The target is a STAS domain-containing protein from Rhodospirillales.

Target sequence: MQAAERTYPVDVPGVGHFVFRKRLIRDQIRIQAEAVRITGGPTDDPDLKDISLAMATLIVLIKEAPAGWNVEYLDPLDRDVSAELWKVFGALRVAEDRFRGGA

Starting nanobody, numbered sequentially along the chain: QVQLQESGGGLVQPGGSLRLSCAASGRFKSPKAMSWFRQAPGKEREFVATALWSDGGNFYADSVQGRFTVSRDNAKNTVYLQMNSLKPEDTAVYYCAISESYADFFDAAYWGQGTQVTVSS

Predicted structure:
């Protein structure tokens, strides 16, 4: 098999269908860099780190999203980050757990 | 000081049901998720289910999807795990855990002592 990009689909109830890239080591580097870009520099605020890491992860790993869906357009002024951010991110993390094998 | 206490474990036949409870006491700084993990003898601890504090929803491992239901009572700081259609493969010590991060709710800050669930004929 050609070294095809490894992707997998995830249905996120109430949001839509996504296709994510399987996370590689270089993606971890990109995610960390993207999180720092989002916050405008390193931060010690645990809530801001939480949100920026989730956003960065989705920015790097989403290959396909529902039409018009974009994590960067979620309302950042709502201190309860949109439930949609956490629905999508949570679905990604559970899907990634499937790659551990042996269950 | 923060304490998590699981209860509701026991011996049950295949196909049976159990309901686990986890009561949290003490002062939490910034709880984001309450989760269930399990560990069978000779195996690594594995994720079972989580309930987020926000409206972000509930999440389940594939091995329990459709059989287990997690719920949370915010007023009592208690999470429940309803386990239906139990199989011998579900035999394990079940741990309650609290994470202080939505971004990594597998990385729990606080752990309970565990409750044994045994599914056997």
């Amino acid at each position: 098999m050609q070294a095809a990009e490894r992707t997998y689909p995830v249905d996120v109830p109430g949001v839509g269908h996504f296709v994510f890239r399987k996370r590689l080591i270089r993606d971890q580097i990109r995610i960390q860099a993207e999180a720092v870009r989002i916050t405008g520099g390193p931060t010690d605020d645990p809530d801001l780190k939480d949100i920026s890491l989730a956003m960065a992860t989705l920015i790097v790993l989403i290959k396909e999203a529902p039409a018009g869906w974009n994590v960067e357009y979620l309302d950042p002024l709502d201190r309860d980050v949109s439930a949609e951010l956490w629905k999508v991110f949570g679905a990604l993390r559970v899907a990634e757990d499937r790659f551990r094998g042996g269950a | 000081q923060v304490q998590l206490q699981e209860s509701g474990g026991g011996l049950v036949q295949p196909g049976g049901s159990l309901r686990l409870s986890c009561a949290a006491s003490g002062r939490f700084k910034s709880p984001k998720a309450m989760s269930w993990f399990r560990q069978a003898p000779g195996k690594e601890r594995e994720f079972v289910a989580t309930a987020l504090w926000s409206d972000g929803g509930n999440f389940y491992a594939d091995s329990v999807q459709g059989r287990f239901t997690v719920s949370r009572d915010n007023a009592k700081n208690t999470v429940y795990l309803q386990m239906n259609s139990l199989k011998p493969e579900d035999t394990a010590v079940y741990y309650c855990a609290i994470s202080e991060s939505y971004a990594d709710f597998f990385d729990a800050a606080y752990w309970g002592q565990g409750t044994q669930v045994t599914v056997s004929s």

All structures and effects on binding here are computed, not measured, and reflect how a structure prediction model judges the interface.

The first round makes two substitutions in the nanobody: G56D in CDR2, where glycine grazes target A83, W86 and K87, and F106L in CDR3, where the ring lies against target R93 and D97. Predicted affinity is much lower, so the starting design remains the reference, the best design so far. The model cannot place the variant reliably, leaving no contacts to explain the drop.

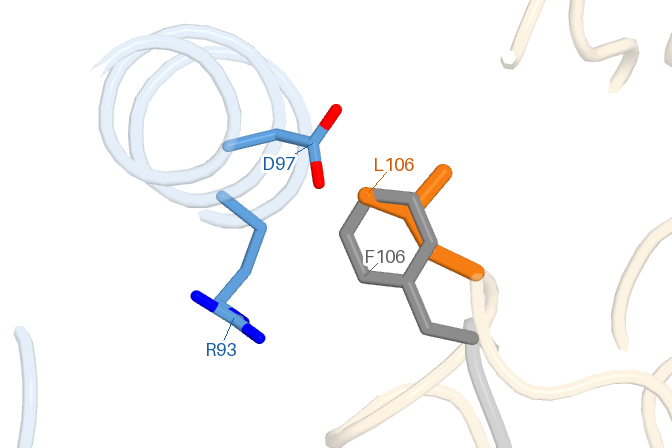
F106L beside target R93 and D97, with the old side chain gray, the new one orange and target residues blue. Dashes in these pictures mark polar contacts in a single prediction; the text counts only contacts that most of the models share.

Round 2 combines S30R in CDR1 with S101A and A103T in CDR3. S30 brushes target D47, S101 hydrogen-bonds to target D50, and A103 binds D50 through its backbone while touching L53 and F89. Predicted affinity is higher, and this becomes the reference. R30 forms a salt bridge with D47, and A101 gives up its hydrogen bond. T103 adds one to D50 and reaches target A54 and W86. Threonine's hydroxyl and methyl plausibly suit this partly acidic, partly nonpolar spot, though the three substitutions share the credit.

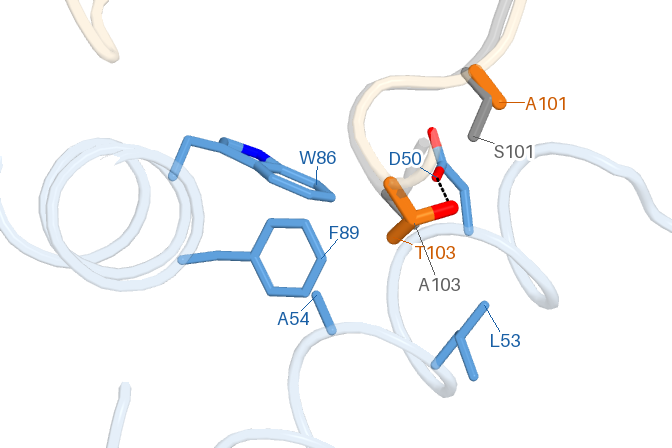
A103T and S101A with target D50, L53, A54, W86 and F89.

Round 3 tests F106L alone, replacing the ring that rests on target R93 and D97. The change raises predicted affinity and is kept. Leucine stays against R93, and the neighboring binder residue F105 gains contact with target V94. The smaller side chain may let the loop settle more closely.

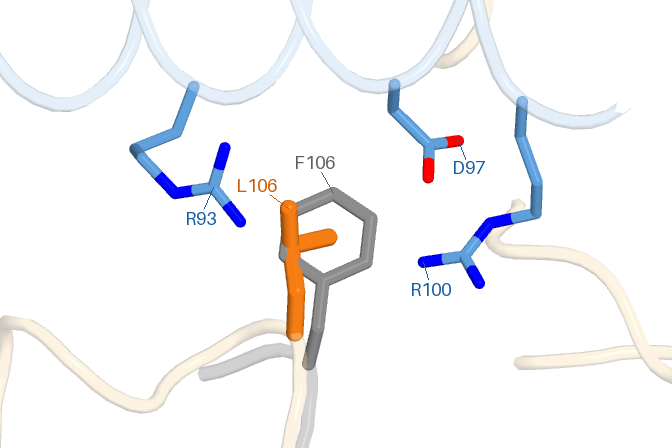
F106L with target R93, D97 and R100.

Next come R30N, D55I and L106V. R30 pairs with target D47, D55 in CDR2 skims A83 and K87, and L106 touches R93. Predicted affinity falls sharply, and the reference stands. No dependable complex emerges. Losing the charge pair or shortening residue 106 could contribute, but the effects cannot be separated.

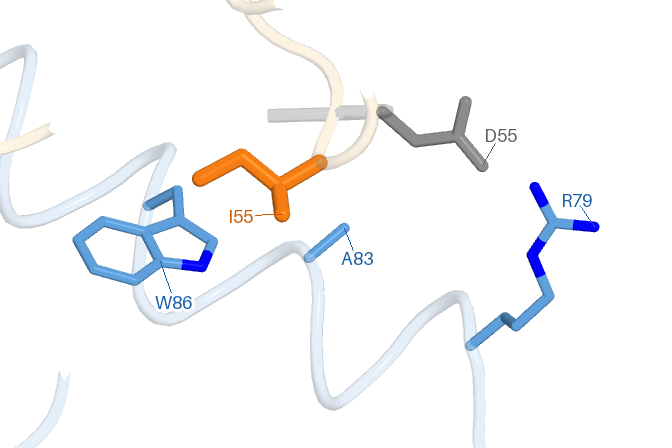
D55I, overlaid on the earlier design's pose, with target R79, A83 and W86.

In round 5, K29S in CDR1 and D104Q in CDR3 replace residues with no consistent target contact. The pair gives higher predicted affinity and is carried forward. S29 stays uninvolved and Q104 only grazes target L53, so direct contacts do not account for the gain.

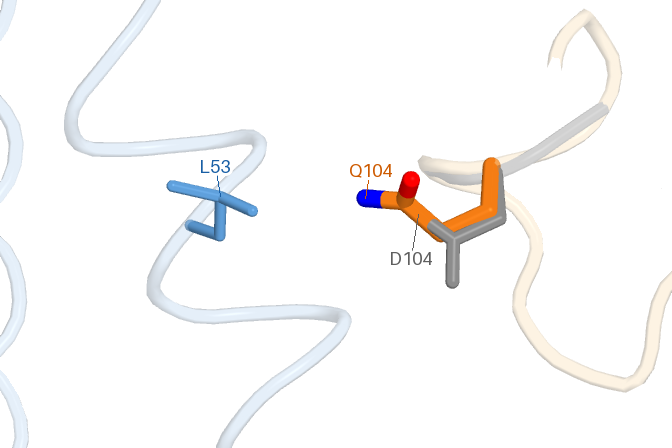
D104Q near target L53.

Round 6 introduces L52P and S54I in CDR2, both at residues that lightly touch target W86, and Q104P at the residue bordering L53. Much lower predicted affinity leaves the reference unchanged. The variant has no reliable binding geometry. Proline restricts the backbone and removes its hydrogen-bond donor, so the two new prolines may distort their loops.

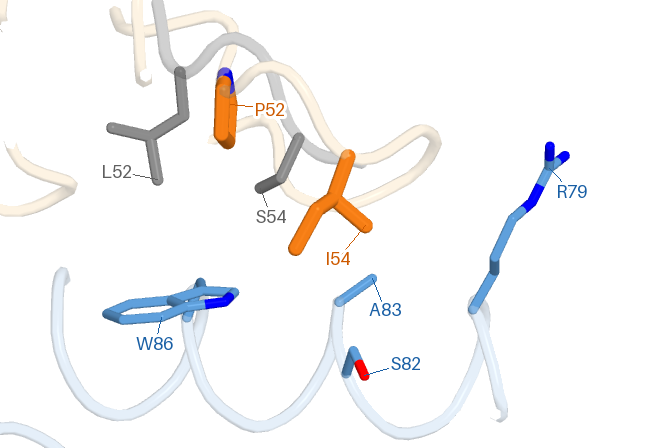
S54I and L52P with target R79, S82, A83 and W86.

Round 7 tries F59L, Y102L and L106P. F59 in CDR2 covers target K87, G90, A91 and V94. Y102 in CDR3 leans on W86 and binds D50 through its backbone, while L106 now meets both R93 and D97. Predicted affinity is lower, and the variant is dropped. L102 and P106 retain their partners, but L59 keeps only G90, and the binder's framework residue E44 loses a salt bridge to target R100. Leucine may be a poor stand-in for a flat ring across this helix.

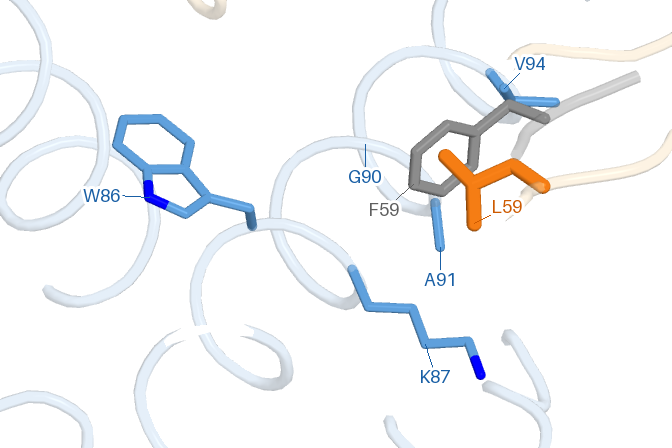
F59L with target W86, K87, G90, A91 and V94.

Round 8 pairs F59V with L106P, changing the residues that cover target K87 to V94 and touch R93 and D97. This time predicted affinity is far lower, and neither is kept. The model finds no convincing pose. Valine offers even less surface than leucine, a possible cause, although proline is again present.

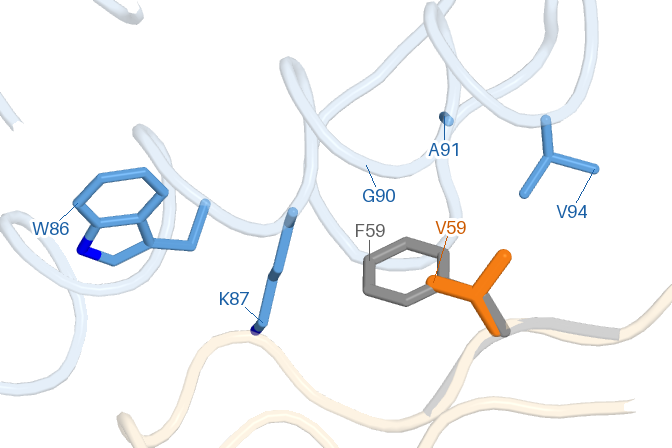
F59V, overlaid on the earlier design's pose, with target K87, G90, A91 and V94.

Round 9 alters CDR2 with L52F, G56D and N58T. L52 brushes target W86, G56 lies at the edge of A83, W86 and K87, and N58 has no regular partner. With higher predicted affinity, this is the new reference. F52 presses against W86, while D56 and T58 make no lasting contact. Aromatic packing may outweigh the contacts lost elsewhere, those of binder F59 with A91 and V94 and of E44 with R100. Both substitutions from round 1 are now in the reference, so that result does not rule out either one.

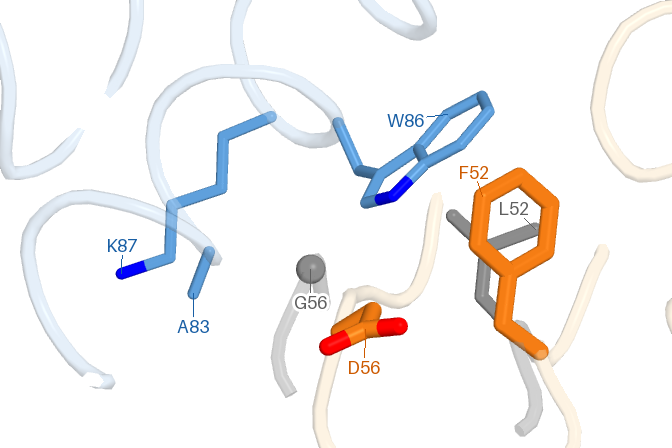
G56D and L52F with target A83, W86 and K87.

In round 10, F59Q replaces the ring on target K87 and G90, and L106Y the leucine on R93 and D97. Predicted affinity drops steeply, and both are discarded. Yet Q59 hydrogen-bonds to the K87 backbone, Y106 hydrogen-bonds to D97, and both touch V94. The contacts do not explain the loss, though burying polar groups may cost more than their new bonds repay.

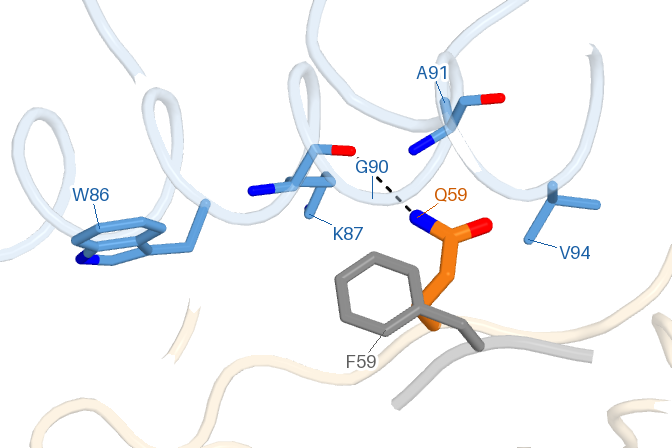
F59Q with target W86, K87, G90, A91 and V94.

Round 11 brings together K32R, F59Y and A101P. K32 in CDR1 forms a salt bridge with target D47, F59 sits on K87 and G90, and A101 skirts D50. The reference stays, since predicted affinity is much lower. The complex is too uncertain to interpret. Arginine preserves the charge and tyrosine the ring, but their extra bulk, or proline's rigidity, may be hard to accommodate.

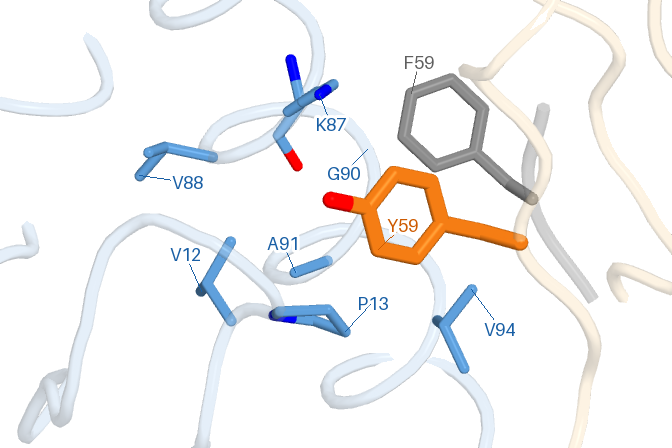
F59Y with nearby target residues including K87, G90, A91 and V94.

Round 12 changes CDR3 with A101S, Y102V and L106M. A101 borders target D50, Y102 engages D50 and W86, and L106 meets R93 and D97. A large fall in predicted affinity excludes the set. Binder residues 102 and 103 lose their hydrogen bonds to D50, M106 trades R93 for V94, and framework D62 loses its salt bridge to target R98. Disrupted bonding around D50 is a likely contributor.

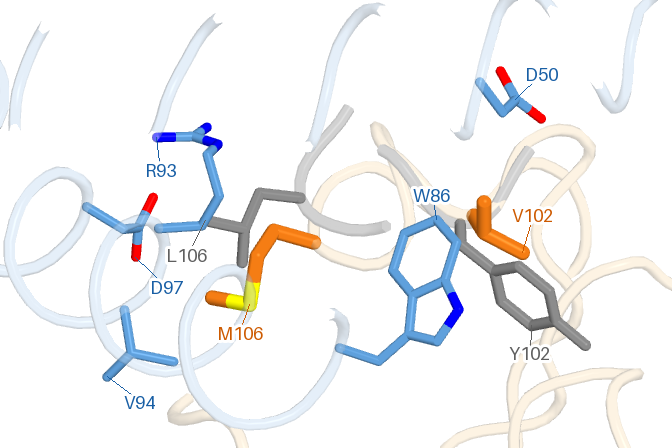
Y102V and L106M with target D50, W86, R93, V94 and D97.

D56E, F59E and L106F make up round 13. D56 has no stable partner, F59 lies on target K87 and G90, and L106 on R93 and D97. Predicted affinity is far below that of the reference, which is retained. No trustworthy pose results. Glutamate at 59 would put a charge over a largely nonpolar patch, and L106F undoes the favorable substitution from round 3, so both may contribute.

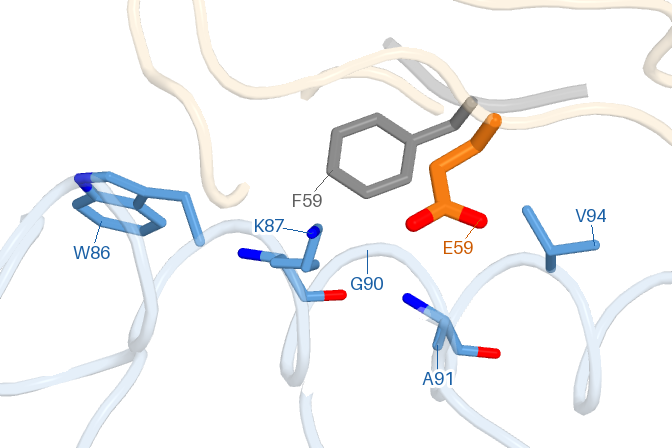
F59E with target W86, K87, G90, A91 and V94.

Round 14 combines L106P, at the residue touching target R93 and D97, with D107N, whose aspartate grazes R93. The pair is rejected for much lower predicted affinity. P106 keeps both partners, but N107 drifts from R93, and the binder loses the D62 salt bridge to R98 and the T103 contact with W86. Stiffening the loop or removing a negative charge near R93 may shift the fit.

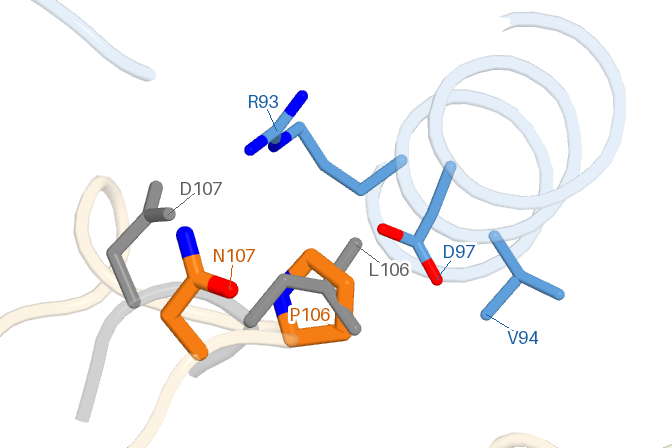
L106P and D107N with target R93, V94 and D97.

Round 15 removes two CDR3 hydroxyls through S99A and Y102F. S99 has no persistent target contact, and Y102 engages target D50 and W86. Predicted affinity is far lower, so the reference holds. F102 preserves both interactions, and only the contact of binder T103 with W86 disappears, which hardly explains so large a loss. One or both hydroxyls might support the loop's shape.

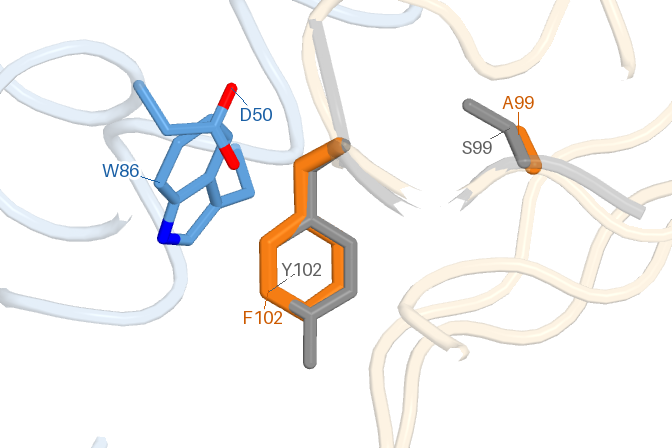
Y102F and S99A with target D50 and W86.

Round 16 makes D55V and G57A in CDR2, where D55 now brushes target R79 and G57 has no consistent partner. Predicted affinity rises, and the variant becomes the reference. V55 nestles against target A83 and W86, A57 grazes K87, and binder F59 regains A91 and V94. A small hydrophobic side chain probably suits this patch better than a carboxylate. The similar D55I in round 4 had different companions, which could have masked any benefit.

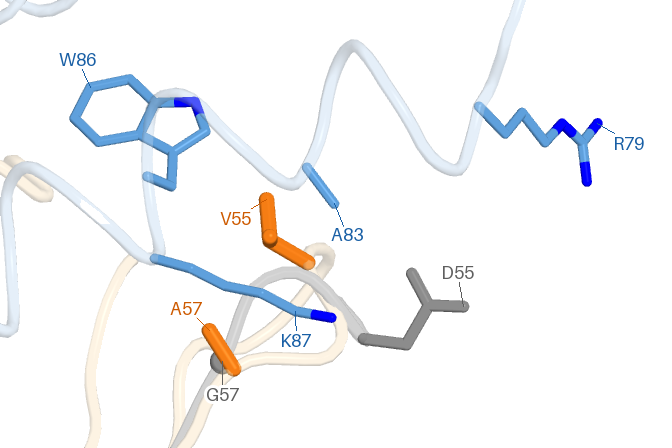
D55V and G57A with target R79, A83, W86 and K87.

Round 17 applies F28T, V55T and A101S. F28 in CDR1 has no regular target contact, V55 rests on A83 and W86, and A101 borders D50. Predicted affinity is lower, and the reference is kept. S101 restores a hydrogen bond to D50, but T55 only skims its partners. Threonine resembles valine in shape, which suggests that nonpolar character matters here, although the other substitutions may contribute.

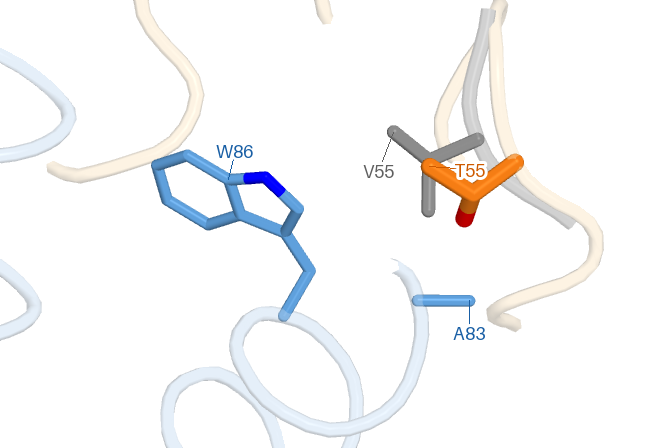
V55T with target A83 and W86.

The best design overall is that of round 16, with a confidently modelled interface and much higher predicted affinity than the start. It carries K29S, S30R, L52F, D55V, G56D, G57A, N58T, S101A, A103T, D104Q and F106L.

Final nanobody: QVQLQESGGGLVQPGGSLRLSCAASGRFSRPKAMSWFRQAPGKEREFVATAFWSVDATFYADSVQGRFTVSRDNAKNTVYLQMNSLKPEDTAVYYCAISEAYTQFLDAAYWGQGTQVTVSS

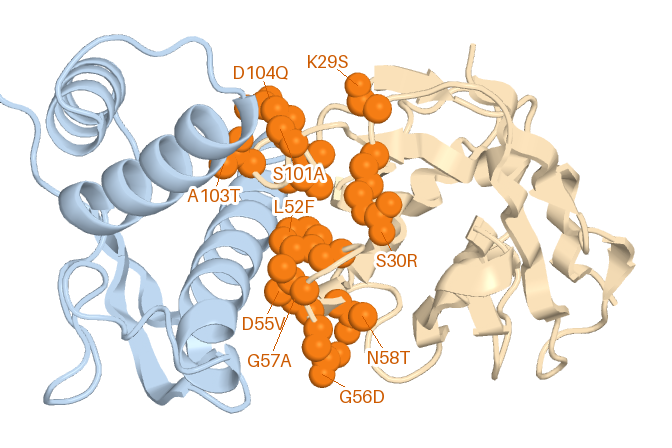
The final complex, with the target pale blue, the binder pale orange and side chains that differ from the start as orange spheres.

For this target, the predictions favor nonpolar cover across its helices, flanked by charge pairs. Target W86 is best surrounded by aromatic residues at binder positions 52 and 102, a small hydrophobe at 55 and threonine at 103. Binder Y102 and T103 also supply the hydrogen bonds to target D50. F59 and F105 cover the surface around target G90 and V94, and leucine is favored at 106, against R93 and D97. At the edges, binder K32 pairs with target D47, and binder D62 with target R98.

The predictions disfavor replacing F59 or Y102, adding prolines to the binding loops, and trading nonpolar packing for extra hydrogen bonds. Only F106L is tested alone, so the other preferences are inferred from substitutions made in combination.